Engineer: The target is a DUF3158 family protein from Comamonadaceae: MKGQANQVEGHQVVNDVLWARQNSLGQDCQNRVDVKALTGRGTLAKLRQEVAKIDDLVNQMNELAKATKSVSGLGIYLVVHQRKSNGYVFLRWRERLGSNRHLDWGEAQDLTRLQPEAVRAWCRQVSVMAQQLNADHLRCREEIKRVRKEVSRMKPHLFQRSIF

The starting design is a 69-residue minibinder: MRRRRGEITLSELARAFDAFDSRVSSLYASASSSGSSSSRRRRRRRRGYWRAFFEFALGYERERRRRRR

Modelled complex:
């Protein structure tokens, strides 16, 4: 996770290609046997799998949001918010009364500071789970983008190189 | 105060979460401390805790619906 974001440095065009191949091949030996996964049929199956993962993550986001809405008197609740720019969704705390303002993770903690410790601990755990769901969802979206880019960049001449 | 089906009060949440956290955290935290941990095992533990948490959060709604029958 962190290493991938920090590894985009120097000689990036060649190194990115080599690192992507090494990560594909070095993560698991199964990647070595699957040239046809790069030719369309396997790639379509991979894309379908990632979309199913996204559907499951969004269901979990909705369930977590529903759980927070069921707590009477808490004053905050999670919503599944959709960015207009790319349509991606993520969980955010929202204040139940007032301006319908979205809250930073720290602001939500401040708004519950007078609650019993068990309630505060519950909210912290919910925030941890929400942020993990957001991260997992974004990772799936990035993987879909990467696979689509790989397919669009795989021209007949690239497959000719693989034969040679 | 308007209370809908499936709502939980702060007092009920506090009590239930303390009981949940004591029981479930020990089940999922101690199972892997003895050996190697892999990302698959960590994902299974997280998924188990996650499901238990959702069942806890929605359990009051199911019990109240059952009692109203």
């Amino acid at each position: 996770m962190k290493g991938q974001a920090n590894q985009v440095e120097g000689h990036q065009v060649v190194n990115d290609v080599l690192w992507a191949r090494q990560n594909s091949l070095g993560q698991d030996c199964q990647n070595r046997v699957d040239v046809k996964a790069l030719t369309g049929r396997g790639t379509l199956a991979k894309l379908r799998q990632e979309v199913a993962k996204i559907d499951d993550l969004v269901n979990q986001m909705n369930e977590l949001a529903k759980a927070t809405k069921s707590v009477s008197g808490l004053g905050i609740y999670l919503v599944v918010h959709q960015r207009k720019s790319n349509g991606y969704v993520f969980l955010r705390w929202r204040e139940r009364l007032g301006s319908n303002r979205h809250l930073d993770w720290g602001e939500a903690q401040d708004l519950t500071r007078l609650q019993p410790e068990a309630v505060r601990a519950w909210c912290r755990q919910v925030s941890v789970m929400a942020q993990q769901l957001n991260a997992d969802h974004l990772r799936c979206r990035e993987e879909i983008k990467r696979v689509r880019k790989e397919v669009s960049r795989m021209k007949p001449h690239l497959f000719q190189r693989s034969i040679f | 105060m308007r209370r809908r089906r499936g709502e939980i009060t702060l007092s009920e949440l506090a009590r239930a979460f303390d009981a949940f956290d004591s029981r479930v955290s020990s089940l999922y935290a101690s199972a892997s401390s003895s050996g190697s941990s892999s990302s698959r095992r960590r994902r299974r533990r997280r998924r188990g805790y996650w499901r238990a948490f959702f069942e806890f959060a929605l359990g009051y709604e199911r019990e109240r619906r059952r009692r109203r029958r």

Where do they meet?

Analyst: The binder's two helices lie against a largely nonpolar target surface, including helical residues Leu64, Val119, Trp122 and Met129 and the loop just after Ser70. All structures and outcomes here are computed, with nothing measured. Each design is compared with the parent, the best design so far.

Engineer: Binder Ile8 hydrogen-bonds through its backbone to target Ser70 and Ser72 and touches Val71, while binder Phe54 rests on target Leu64. What do I8H and F54N do?

Analyst: Predicted binding is reduced, and no reliable pose emerges. Both changes put polar groups at nonpolar contacts, so either could be responsible.

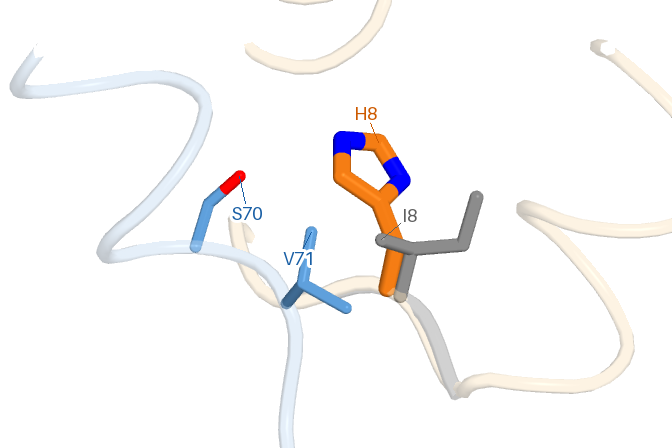
I8H near target Ser70 and Val71, with the old side chain gray, the new one orange and target residues blue. Here and below, any dashes link polar atoms that lie close in one sampled model; a bond that most other predictions lack is treated as absent in the text.

Engineer: What about R46Y with F54L? Binder Arg46 has no steady contact, and Phe54 still meets target Leu64.

Analyst: The pair is expected to hurt, and the pose is uncertain. Leucine stays nonpolar but may fit less well, though the tyrosine could also be the cause.

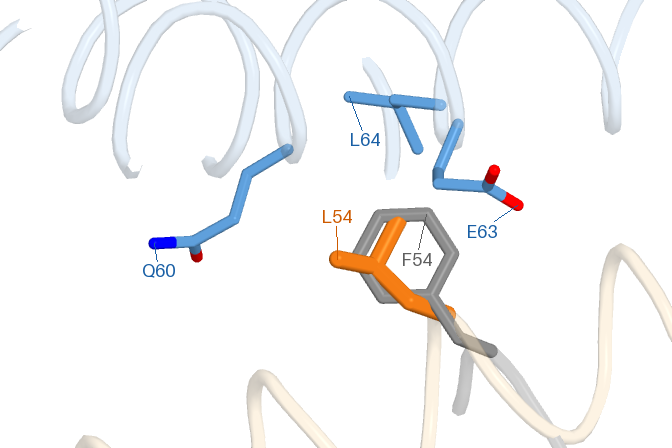
F54L laid onto the parent's pose, near target Gln60, Glu63 and Leu64.

Engineer: Binder Leu10 sits against target Gly73, Leu74 and Val119. How does L10H fare?

Analyst: Predicted binding is sharply reduced, with no dependable placement. A polar ring probably suits this greasy patch poorly.

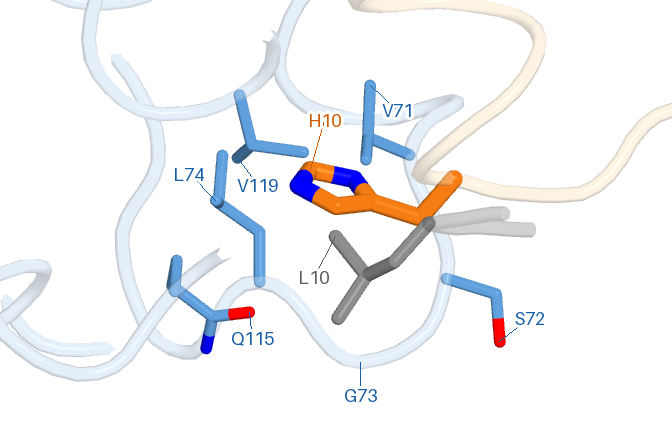
L10H laid onto the parent's pose, near target Gly73, Leu74 and Val119.

Engineer: And D18W, where the binder's aspartate only grazes target Ala118?

Analyst: It is expected to hurt, leaving the pose unresolved. Tryptophan may be too bulky here, but the contacts don't settle that.

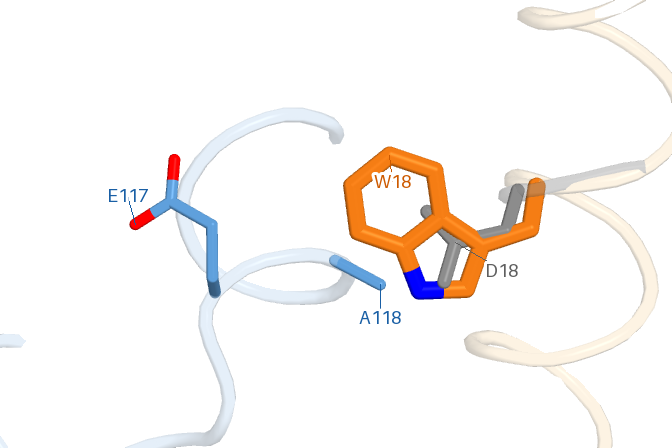
D18W beside target Glu117 and Ala118.

Engineer: Take L10A with F17K. Binder Leu10 covers its patch by target Val119, and binder Phe17 touches target Ala118, Ala121 and Trp122.

Analyst: Predicted binding is greatly reduced, and the binder finds no convincing position. Alanine likely leaves a gap, while lysine brings charge to a nonpolar surface.

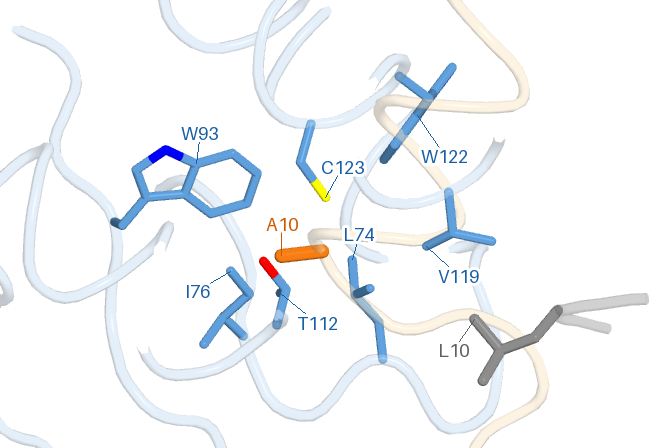
L10A laid onto the parent's pose, with target Leu74, Val119 and Trp122.

Engineer: How about W50R and F54M? Binder Trp50 lies on target Met129, and binder Phe54 on target Leu64.

Analyst: Predicted binding is greatly improved, and this becomes the parent. Arg50 touches target Met129 and Gln132, while Met54 spans target Gln60, Leu64 and Met129. Flexible chains may follow this surface better than rigid rings, with arginine offering a nonpolar stem and a polar tip. Neither change can be credited alone.

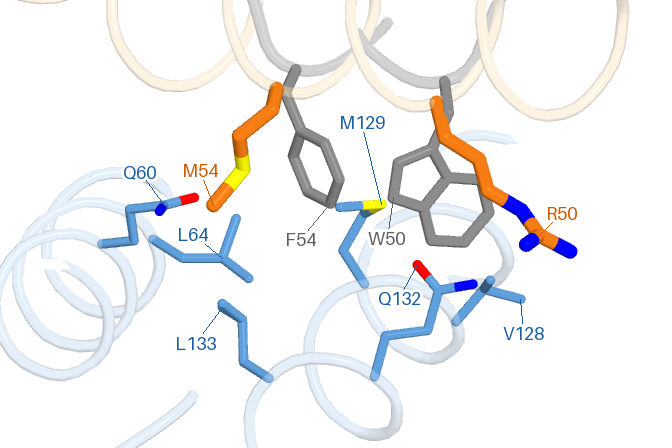
W50R and F54M, with the old binder laid onto the new pose, near target Gln60, Leu64, Met129 and Gln132.

Engineer: Suppose that parent takes L10H and L58Y. Binder Leu10 still contacts target Gly73, Leu74 and Val119, and binder Leu58 touches target Glu63.

Analyst: That is expected to hurt badly, and no trustworthy pose remains. Histidine alone did similar damage earlier, so this says little about the tyrosine.

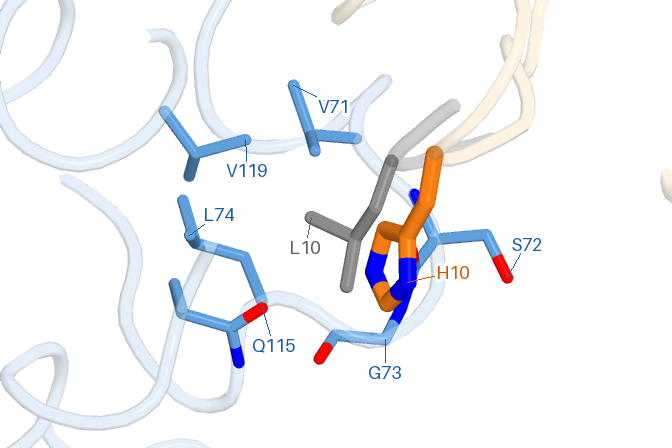
L10H laid onto the parent's pose, beside target Gly73, Leu74 and Val119.

Engineer: What of R50F with M54F? Binder Arg50 meets target Met129 and Gln132, and binder Met54 meets target Gln60, Leu64 and Met129.

Analyst: Predicted binding is reduced. The pose moves, with Phe50 adding target Leu133 and Phe54 losing target Leu64. This fits the idea that a pair of rings sits less comfortably here.

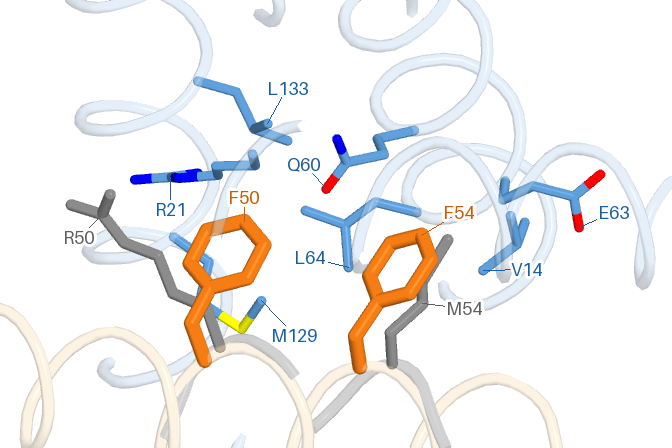
R50F and M54F, with the old binder laid onto the new pose, near target Gln60, Leu64, Met129 and Leu133.

Engineer: Binder Glu7 lies along target Ser70 and Ser72, and binder Ser26 has no lasting contact. What happens with E7L and S26R?

Analyst: Predicted binding is essentially unchanged, so the parent stays. Leu7 only brushes the serines and Arg26 finds no partner, suggesting that neither position contributes much.

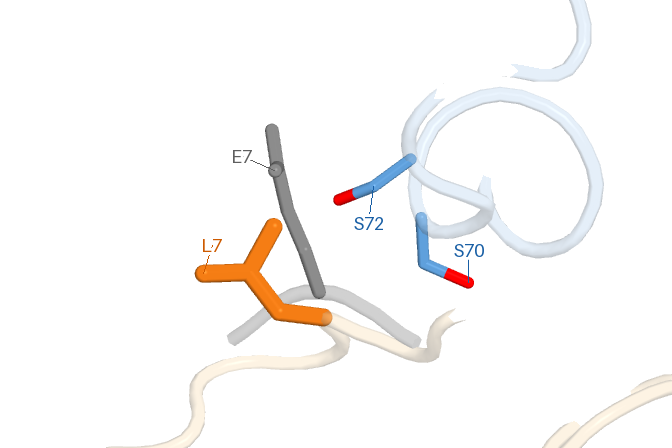
E7L beside target Ser70 and Ser72.

Engineer: And L10Q with F17L? The binder's leucine adjoins target Leu74 and Val119, and its phenylalanine adjoins target Ala118, Ala121 and Trp122.

Analyst: Together they are expected to hurt severely. The pose cannot be trusted, plausibly because glutamine is too polar and leucine covers less than the ring.

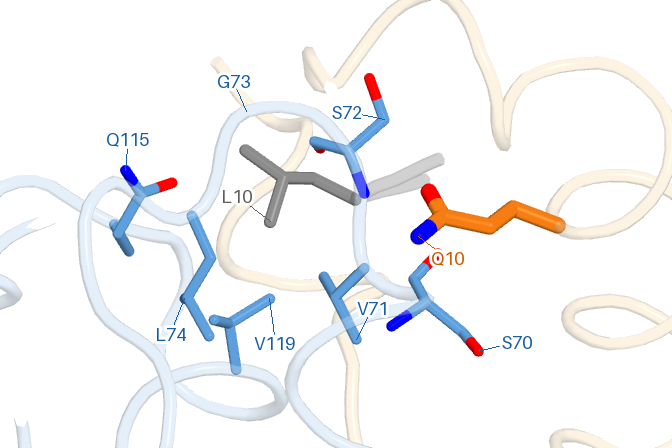
L10Q laid onto the parent's pose, near target Gly73, Leu74 and Val119.

Engineer: Consider L10I and F53I. Binder Leu10 has those same neighbors, and binder Phe53 touches target Trp122, Gln125, Val126 and Met129.

Analyst: Predicted binding is reduced by a wide margin. Ile10 keeps its contacts and adds target Gln115 and Pro116, but Ile53 retains only target Met129. Binder Tyr49 and Arg50 also lose target Gln125 and Met129, respectively. The missing ring is the likelier cause, though it isn't isolated.

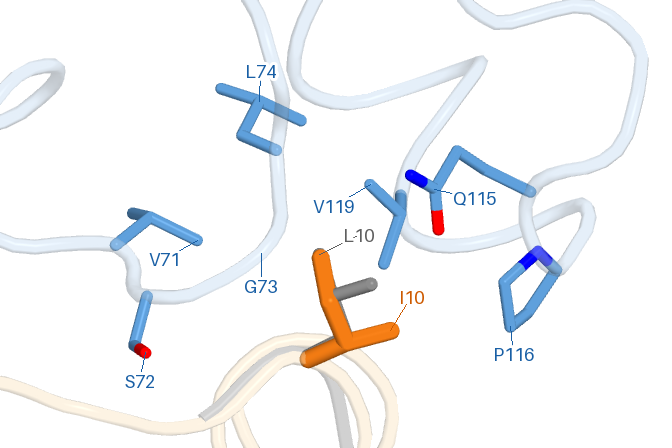
L10I among target Gly73, Leu74, Gln115, Pro116 and Val119.

Engineer: Both binder Phe17 and Phe53 contact target Trp122. How do F17L and F53Y turn out?

Analyst: They are expected to hurt a great deal, with no credible pose. Leucine may cover too little, or tyrosine's hydroxyl may be buried without a partner.

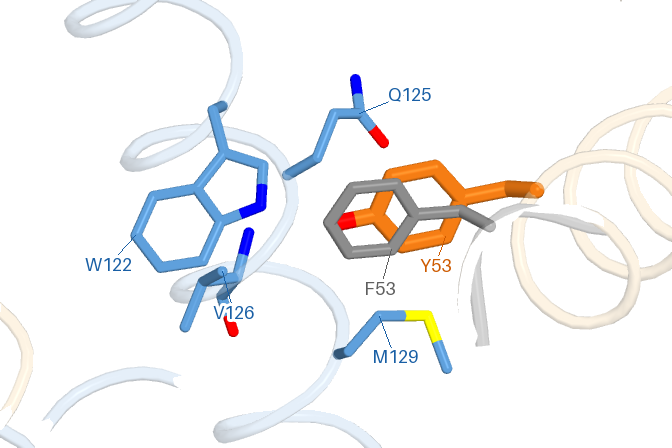
F53Y laid onto the parent's pose, near target Trp122, Gln125, Val126 and Met129.

Engineer: Binder Ala57 hardly reaches target Leu64 and Ala67, while binder Leu58 rests on target Glu63. What about A57I with L58R?

Analyst: Predicted binding is improved, and both changes carry forward. Ile57 nestles against target Leu64, Ala67 and Trp122, and Arg58 forms a salt bridge with target Glu63. Binder Glu61 also pairs with target Lys66, although some contacts disappear, including binder Met54 with target Leu64. Filling space and matching charge could both contribute.

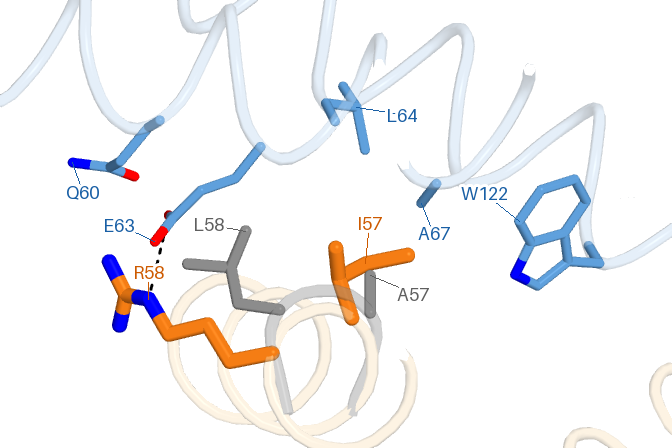
A57I and L58R near target Glu63, Leu64, Ala67 and Trp122.

Engineer: Binder Tyr60 makes no consistent target contact. What does Y60L do?

Analyst: This change is expected to help, giving a new parent. Binder Leu60 now touches target Trp122, as does binder Phe56. The smaller, nonpolar side chain probably lets the helix settle against the tryptophan.

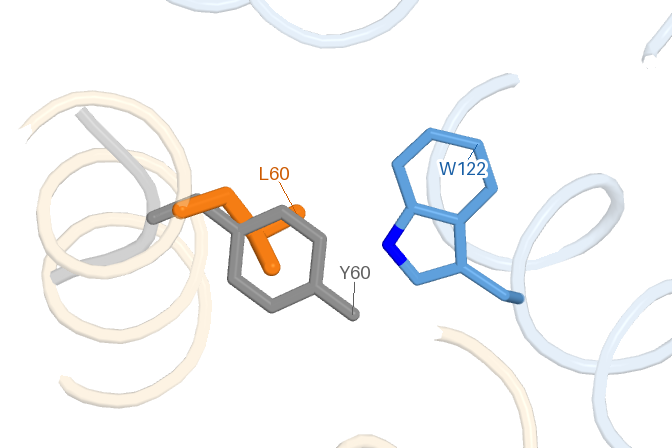
Y60L beside target Trp122.

Engineer: And L27I with S30R, where neither binder residue has a steady target contact?

Analyst: Predicted binding is about the same. The replacements also stay clear of the target, which likely explains it.

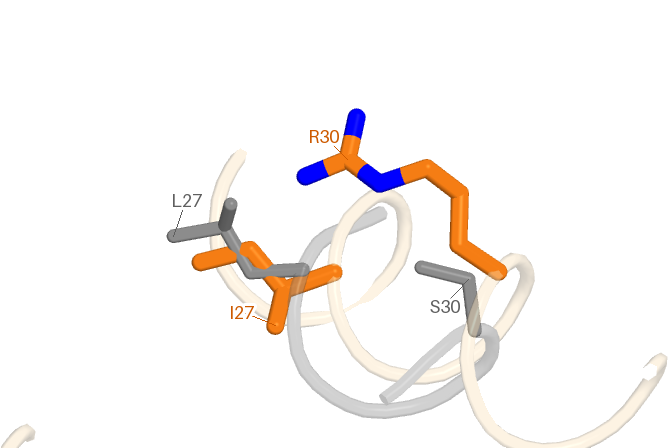
L27I and S30R, with no target residue close enough to draw.

Engineer: Binder Arg3 touches target Ser72, and binder Ala14 skims target Ala118 and Val119. How do R3Q and A14S compare?

Analyst: They leave predicted binding effectively unchanged and are not kept. Gln3 loses the contact, and Ser14 only grazes target Pro116, Ala118 and Val119. Both positions seem peripheral.

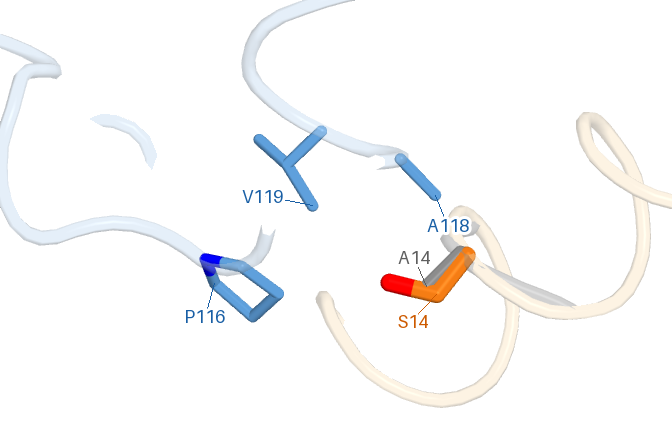
A14S near target Pro116, Ala118 and Val119.

Engineer: What about E7T, with the binder's glutamate against target Ser70 and Ser72?

Analyst: Predicted binding is largely unchanged, and the parent stands. Threonine touches both serines lightly. The neighboring backbone hydrogen bonds probably matter more than this side chain.

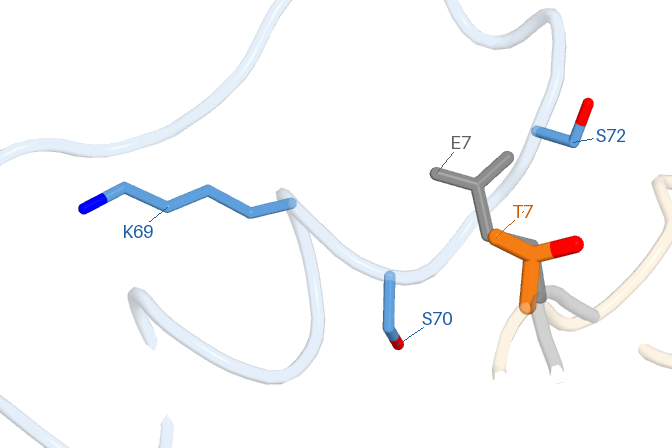
E7T near target Lys69, Ser70 and Ser72.

Engineer: Which design is best overall?

Analyst: The one carrying W50R, F54M, A57I, L58R and Y60L, whose predicted binding is greatly improved over the start, with a confidently modelled interface: MRRRRGEITLSELARAFDAFDSRVSSLYASASSSGSSSSRRRRRRRRGYRRAFMEFIRGLERERRRRRR

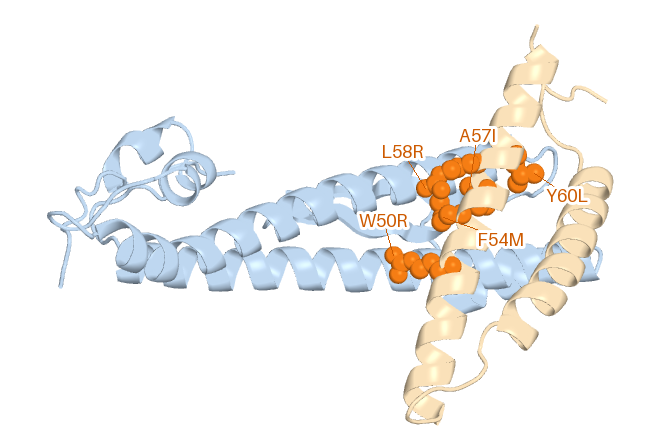
The final complex, target pale blue and binder pale orange, with side chains that differ from the start as orange spheres.

Engineer: So what does this target want from a binder?

Analyst: The predictions favor nonpolar packing around target Trp122, supplied by binder Leu13, Phe17, Phe53, Phe56, Ile57 and Leu60. They also favor keeping binder Leu10 against target Leu74 and Val119, while binder Ile8 hydrogen-bonds through its backbone to the target loop.

Near target Met129, flexible Arg50 and Met54 are preferred, as a pair, over aromatic rings. Complementary charges line the edge in the final model, where binder Arg50, Arg58 and Glu61 pair with target Asp136, Glu63 and Lys66, respectively.

The predictions argue against polar residues at binder position 10 and tryptophan at 18. Every design replacing binder Phe17 or Phe53 also fares much worse, though always alongside another change. The substitutions tried at binder positions 3, 7, 14, 26, 27 and 30 make little predicted difference.